# A nanobody against a Chitinophagaceae BFN domain

The surface this nanobody covers on its target, a BFN domain-containing protein from Chitinophagaceae, centers on a strand, a neighboring helix and the loop that follows the helix. It is largely nonpolar, with a few charged side chains.

Target sequence: MTKKELHIIALSASESSPENYALILEEPQSKVRVPIIIGAFEAQSIAVYFERMKIARPLTYDLFKNTIESLNATVKEVVIHNLIDNVFHAWLIIENNNKEAIKIDARASDAIAIGIRFDAPVFIYDFVLDEASVAESEKRLSLLRGSLAHYSDEALEDLLEDLLRKEDYESAARIRDMIEKRRSRQR

Starting nanobody: QVQLQESGGGSVQAGGSLKLSCAASGRGFSIVQIGWFRQAPGQDREFVATIFSDGYAFYADSVKGRFTISRDNAKNTGYLQMNSLKPEDTAVYYCAALVLLRDGGPSLRQYWGQGTQVTVSS

Computed backbone of the complex, before any changes:
């Protein structure tokens, strides 16, 4: 199984729903893009790190960094190792003081938010990258290239049904909130 | 509060060039990502280009090789160099920025400019 490194190239936000973000990753040689739907908190935490913004108190992922370091460990890499029902599964690879590797199961968003605080590379297996680039993934990527504010109410409802069918309730809740906000404005 | 101001729009002949600017003003912010969208009459708003804070750029297929996005982080300003313009590029161009606000704990906000008209004559 071959790993490919990914780079974060964009955060895409919705004008109508500030709770929904797409984290866009790219494999730099093939230019294949992997969109990951994330919450506002995960997006804010990623942005704080990349912008090197000084904050008064540690955020949740800073606390994770401090805890790992307090145990004399480090994060060596993040591995997106599977795509199951449109949900990315990741490992946070931790190395302790004895150079033993520990795999921690994580959502891709959380693993990335923690891993970047250690400047750890983000990898994806080739077969996961291929699955993410299939025609259905291309349709999803097309919807994410612009702001979510450009989606029709029908497109949002179709996405919501698909996410619910695939039991991605976190993303479905975000899309449902967008639909409800649009309907409230029209009322 | 952050405001975006576009400039540089206008009319050109096909094959010509324009450079758009988007300047952000306000307090206590950092620009995570800045980009351009366009809307022709009767059409949906279309993604054009975006640039992340580290300089990584992403383009719509329709403008690759003709348009170049850049940013000056010190001036909080984004630029879109548009070369080899076609009549199909005629639209109102909107700057959009994803901004990290510092006040009261960090928060992300997306801001839009007012739009600038670009008209390309055949």
């Amino acid at each position: 199984m071959t790993k490919k490194e990914l780079h974060i190239i964009a955060l895409s936000a919705s004008e109508s729903s500030p709770e929904n973000y797409a984290l866009i990753l790219e494999e730099p040689q093939s230019k294949v893009r992997v969109p990951i739907i994330i919450g506002a908190f995960e997006a804010q935490s990623i942005a704080v790190y990349f912008e090197r913004m000084k904050i008064a108190r540690p955020l949740t992922y800073d606390l994770f960094k401090n805890t790992i370091e307090s145990l004399n460990a480090t994060v060596k890499e993040v591995v997106i190792h599977n795509l199951i029902d449109n949900v990315f599964h990741a490992w946070l690879i931790i190395e302790n003081n004895n150079k033993e590797a520990i795999k921690i199961d994580a959502r891709a968003s959380d693993a990335i938010a923690i891993g970047i605080r250690f400047d750890a590379p983000v990898f994806i297996y080739d077969f996961v990258l291929d699955e993410a680039s299939v025609a259905e993934s291309e349709k999803r990527l097309s919807l994410l290239r612009g702001s979510l504010a450009h989606y029709s109410d029908e497109a949002l409802e179709d996405l919501l049904e698909d996410l619910l069918r695939k039991e991605d309730y976190e993303s479905a809740a975000r899309i449902r909130d967008m639909i409800e906000k649009r309907r409230s404005r029209q009322r | 509060q952050v405001q975006l101001q576009e400039s540089g729009g206008g009319s050109v002949q096909a094959g010509g060039s324009l450079k758009l600017s988007c300047a952000a003003s306000g307090r206590g912010f950092s620009i995570v990502q800045i980009g351009w969208f366009r809307q022709a009459p009767g059409q949906d708003r279309e993604f054009v280009a975006t640039i992340f804070s580290d300089g990584y750029a992403f383009y719509a297929d329709s403008v690759k090789g003709r348009f170049t996005i850049s940013r000056d982080n010190a001036k909080n300003t984004g630029y879109l160099q548009m070369n080899s313009l076609k009549p199909e590029d005629t639209a109102v161009y909107y700057c959009a920025a994803l901004v990290l606000l510092r006040d009261g704990g960090p928060s992300l906000r997306q801001y839009w400019g007012q739009g600038t008209q670009v008209t390309v004559s055949s």

The binder's CDR2 lies against the strand at target Ile9 and Ala10, CDR1 meets the helix at target Glu51, and CDR3 spreads over the helix and loop. Numbering is sequential along each chain and follows no antibody scheme.

Structures and outcomes are computed rather than measured, with each effect read from a score for the predicted interface. Each candidate is compared with the parent sequence, the best design at that point.

## Contacts across the strand, helix and loop

Candidate 1, Y56F+L100I, ranks worse than the starting sequence. In the parent, binder Tyr56 rests on target Ile9, and binder Leu100 sits among target Ala47, Val48, Glu51 and Met53. The mutations remove a hydroxyl and move a side-chain branch nearer the backbone. Either could matter, but the candidate has no reliable pose to inspect.

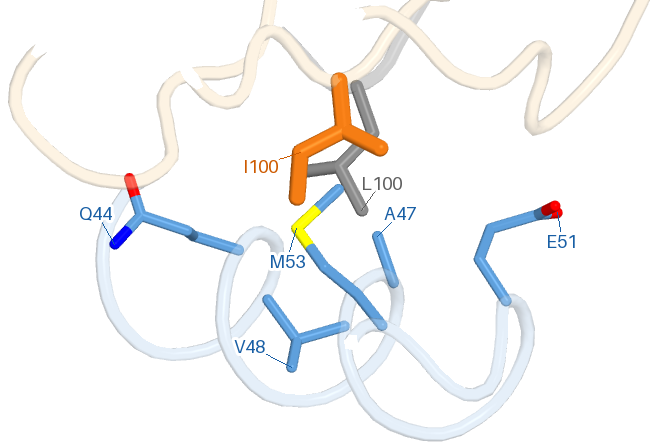
L100I beside target Ala47, Val48, Glu51 and Met53, with the old side chain gray, the new one orange and target residues blue. Here and below, any dashes link polar atoms that lie close in one sampled model; the description keeps to bonds found in a majority of the models.

Candidate 2, V32Y+F52V, is inferior by the score. Binder Val32 originally touches target Glu51, and binder Phe52 covers target Ala10. The mutant cannot be placed with confidence. Tyrosine may crowd the helix, or valine may fall short of the strand.

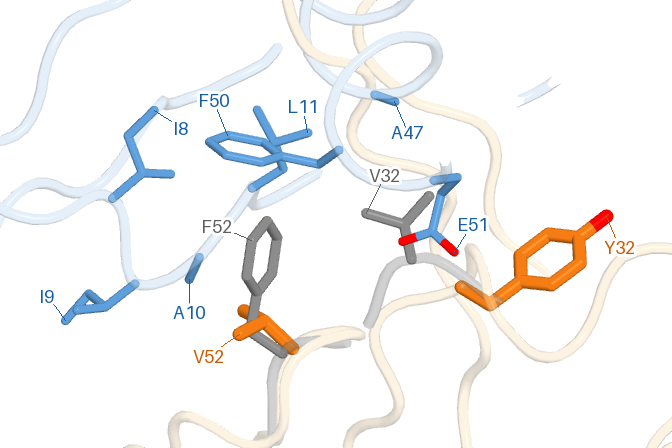
V32Y+F52V laid onto the parent pose, near target Ala10, Phe50 and Glu51.

With candidate 3, F52M+R102K, predicted binding is greatly improved. Where binder Phe52 met only target Ala10, Met52 also reaches Ile9 and Phe50, suggesting that a flexible chain fits better between strand and helix than a rigid ring. Binder Lys102 keeps arginine's contact with target Met53 and adds a hydrogen bond to the backbone of target Lys54. Elsewhere, binder Asp54 gains target Phe50, while binder Leu98 loses target Tyr21. The two mutations cannot be credited separately, and both enter the parent sequence.

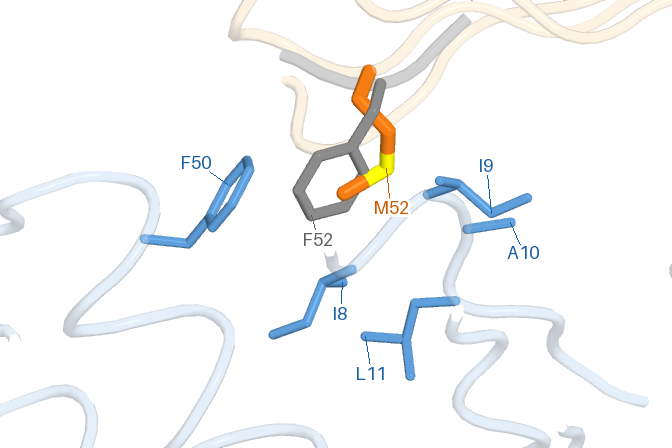
F52M with target Ile9, Ala10 and Phe50.

Candidate 4, F58L+Q110P, is expected to hurt badly. The parent sets binder Phe58 against target Arg33 and binder Gln110 against target Ala13, but no dependable arrangement emerges for the mutant. Proline might distort the base of CDR3 by restricting its backbone, though leucine could also contribute.

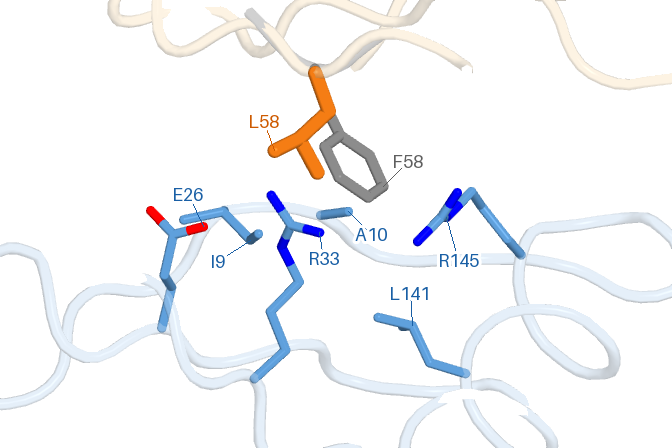
F58L laid onto the parent pose, near target Ile9, Ala10 and Arg33.

Candidate 5, V32E+M52W, is computed to be strongly unfavorable. Its placement is uncertain, so any explanation rests on the parent. Glutamate at binder position 32 would bring a like charge next to target Glu51, and tryptophan may overfill the space binder Met52 occupies among target Ile9, Ala10 and Phe50.

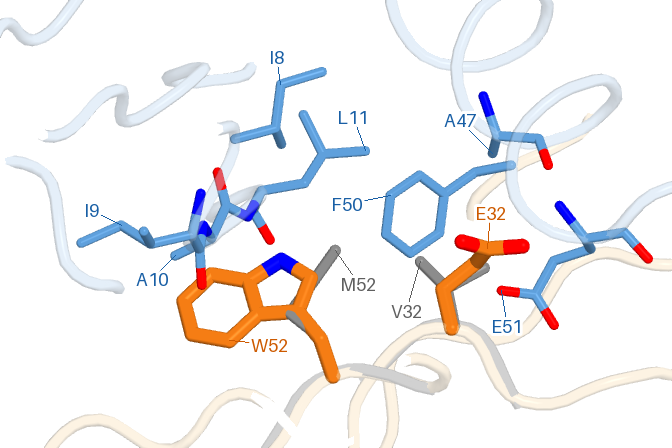
V32E+M52W laid onto the parent pose, with target Ile9, Ala10, Phe50 and Glu51.

Candidate 6, V32I+Q110W, ranks far worse. Binder Ile32 keeps target Glu51 and adds Leu11, and binder Trp110 stays on target Ala13, but the nanobody shifts. Binder Gln33 moves its hydrogen bond from the backbone of target Leu11 to that of Ala13, binder Met52 trades target Ile9 for Ser12, and binder Ser30 loses its hydrogen bond to target Glu51. The added bulk seems to push the binder out of register along the strand.

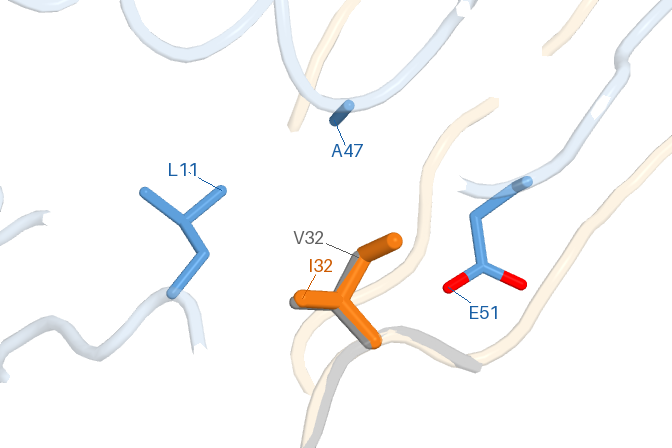
V32I near target Leu11, Ala47 and Glu51, with the parent laid onto the candidate's pose.

## CDR2 and its neighbors

Candidate 7, Y56S+F58I, is superior by the score. Binder Ser56 still touches target Ile9, although tyrosine's hydrogen bond to target Glu26 is gone. Binder Ile58 retains target Arg33 and adds Ile9 and Ala10. Closer nonpolar packing on the strand plausibly outweighs the loss of that bond and another between binder Ser30 and target Glu51. The pair is carried forward into the parent sequence.

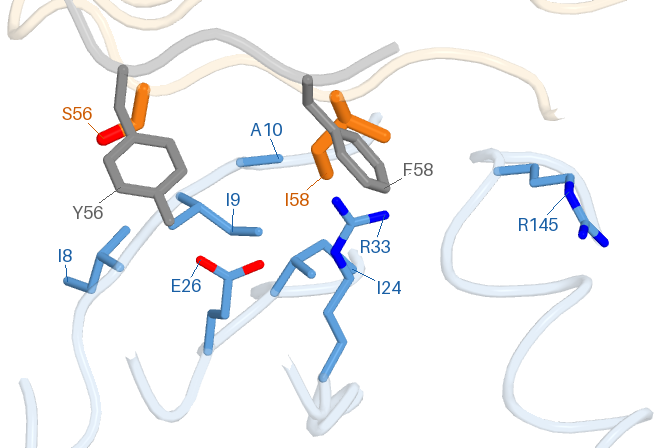
Y56S+F58I with target Ile9, Ala10, Glu26 and Arg33.

Candidate 8, M52L+K102I, leaves predicted binding essentially unchanged, and the parent sequence is kept. Binder Leu52 holds methionine's contacts and adds target Ile8, while binder Gln110 picks up target Ala13. Binder Ile102 stays against target Met53 but cannot make lysine's hydrogen bond to the target Lys54 backbone. Either that bond matters little or the extra packing offsets its loss.

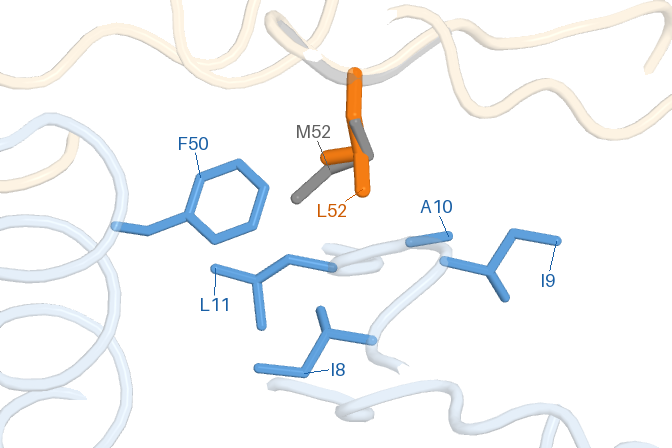
M52L with target Ile8, Ile9, Ala10 and Phe50.

For candidate 9, D54E+S56I, predicted binding is reduced. Binder Glu54 only grazes target Phe50, which aspartate lay against, and binder Ile56 finds no partner beyond the target Ile9 that serine already touched. Binder Ser30 regains its bond to target Glu51, and binder Val32 reaches target Ala47. The looser contact at position 54 may outweigh these gains.

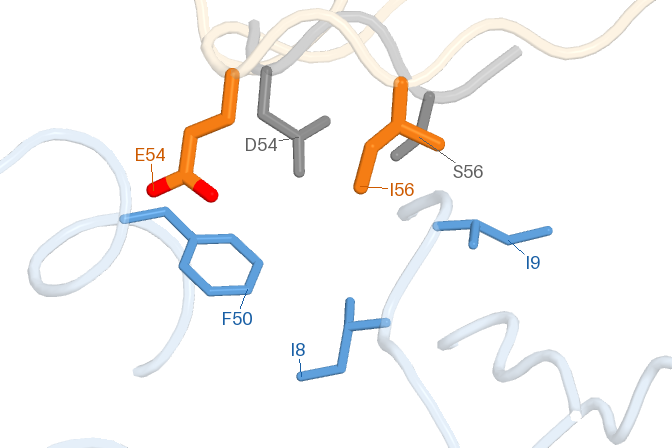
D54E+S56I with target Ile8, Ile9 and Phe50.

Candidate 10, Q33V+T50F, is markedly inferior by the score. In the parent, binder Gln33 lies on target Ala10 and hydrogen-bonds to the target Leu11 backbone, while binder Thr50 makes no consistent contact. The mutant yields no trustworthy complex. Valine's side chain cannot supply that bond, and the new ring may crowd its neighbors.

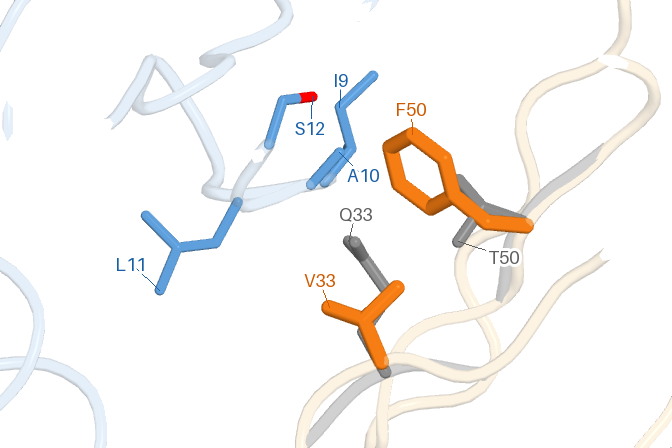
Q33V+T50F laid onto the parent pose, along target Ile9 to Ser12.

Candidate 11, S53N+S107N, is computed to be unfavorable. Binder Asn53 preserves serine's hydrogen bond to target Glu51 and adds packing there, while binder position 107 remains at the fringe of target Gln44. Binder Ser30 and Val32 gain the same contacts as in candidate 9. These contacts do not explain the decline.

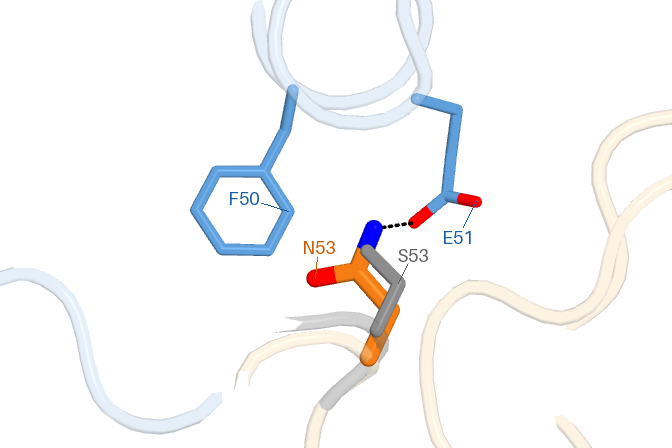
S53N with target Phe50 and Glu51.

## CDR1, CDR3 and the strand beside the helix

Candidate 12, I31R+L108E, ranks much worse. Binder Leu108 had nestled among target Tyr21, Ala43, Gln44 and Ala47, with binder Ile31 just brushing target Glu51. The nanobody now docks differently: its Arg31 forms a salt bridge with target Asp177, and its Glu108 skims target Glu170 and Ala173. Burying a charge in leucine's mostly nonpolar site would be costly, which may explain the move.

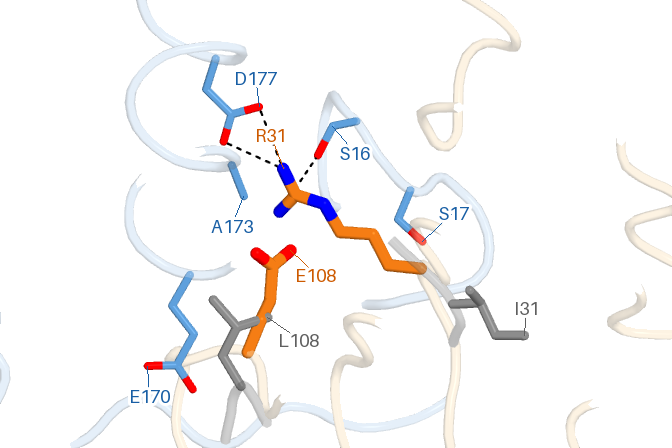
I31R+L108E near target Glu170, Ala173 and Asp177, with the parent laid onto the candidate's pose.

In candidate 13, V32Y+S56M, predicted binding is sharply reduced. No convincing pose shows what becomes of the contacts of binder Val32 with target Glu51 and binder Ser56 with target Ile9. Tyrosine at 32 again accompanies a decline, consistent with limited room beside the helix, although methionine's share is unknown.

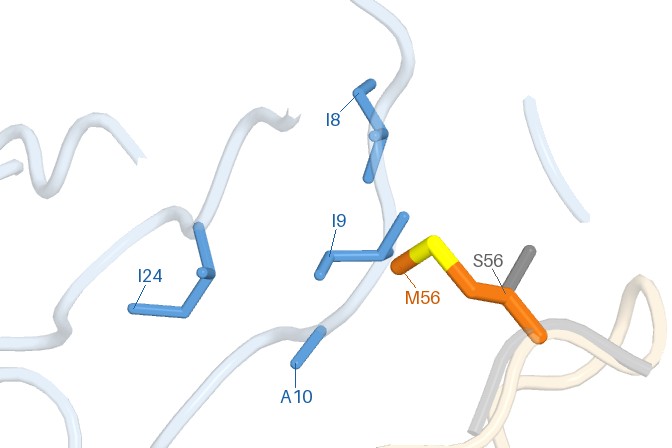
S56M laid onto the parent pose, near target Ile8, Ile9, Ala10 and Ile24.

Candidate 14, I58Y+P106I, is expected to hurt substantially. Binder Pro106 fits against target Val48, Ile55 and Leu59, with a backbone hydrogen bond to target Gln44, whereas isoleucine makes only glancing contact there. Binder Tyr58 keeps target Ile9 but loses Ala10 and Arg33. The pose slides, separating binder Asp54 from target Phe50 and binder Ser56 from target Ile9. Proline's ring may hold CDR3 in a shape that a merely hydrophobic replacement cannot maintain.

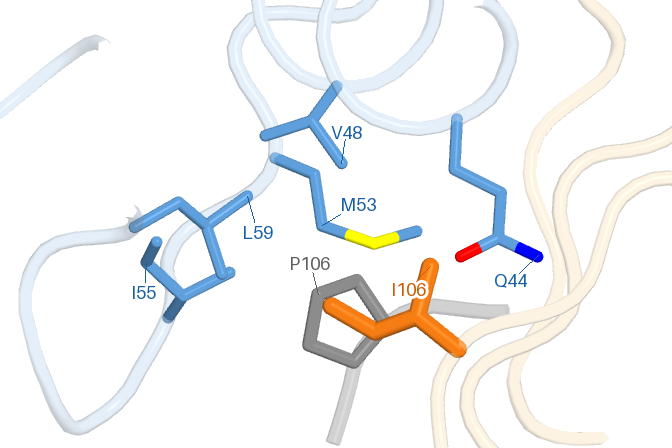
P106I with target Gln44, Val48, Ile55 and Leu59.

Candidate 15, I31R+L98W, is computed to be highly unfavorable. In the parent, binder Ile31 is marginal to target Glu51 and binder Leu98 leans on target Leu11. The mutant's position is unresolved. Tryptophan may be too large here, but arginine, also present in candidate 12, cannot be excluded as a cause.

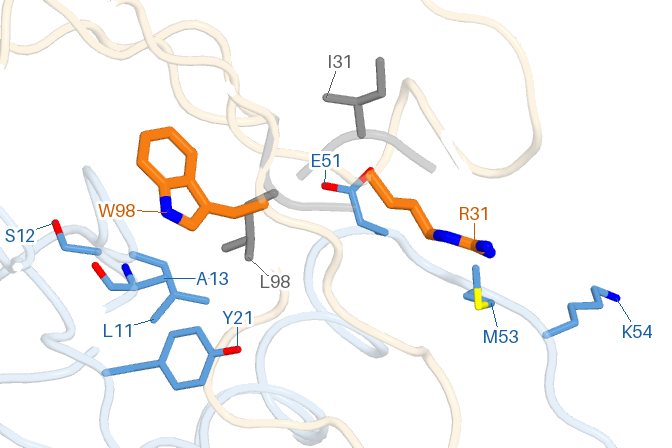
I31R+L98W laid onto the parent pose, with target Leu11, Tyr21 and Glu51.

## The whole interface

The best design is candidate 7, which carries F52M+Y56S+F58I+R102K. It ranks far better than the start, and its interface is predicted with confidence.

Final sequence: QVQLQESGGGSVQAGGSLKLSCAASGRGFSIVQIGWFRQAPGQDREFVATIMSDGSAIYADSVKGRFTISRDNAKNTGYLQMNSLKPEDTAVYYCAALVLLKDGGPSLRQYWGQGTQVTVSS

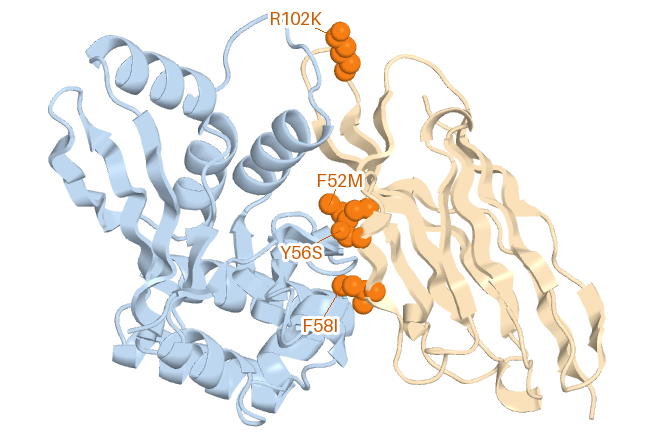
The final complex, with the target pale blue, the binder pale orange and side chains that differ from the start as orange spheres.

Along the target's Ile9 and Ala10, the predictions favor nonaromatic binder side chains: methionine or perhaps leucine at 52, reaching target Phe50, and small Ser56 together with Ile58. They also favor keeping binder Gln33 bonded to the strand backbone, Leu98 on target Leu11 and Asp54 on target Phe50.

Over the helix and loop, the preferred designs keep a nonpolar CDR3 face of Leu100, Pro106 and Leu108. Binder position 102 rests on target Met53 as lysine, or as isoleucine when paired with Leu52. Compact binder Val32 and hydrogen-bonding Ser53 meet target Glu51, and binder Arg45, never varied, forms a salt bridge with target Glu15.

The predictions argue against added bulk at binder positions 32 and 98, negative charge at 32 or 108, replacing Gln33 or Pro106, and proline or tryptophan at 110. Because all mutations come in pairs, each of these single-position preferences is an inference.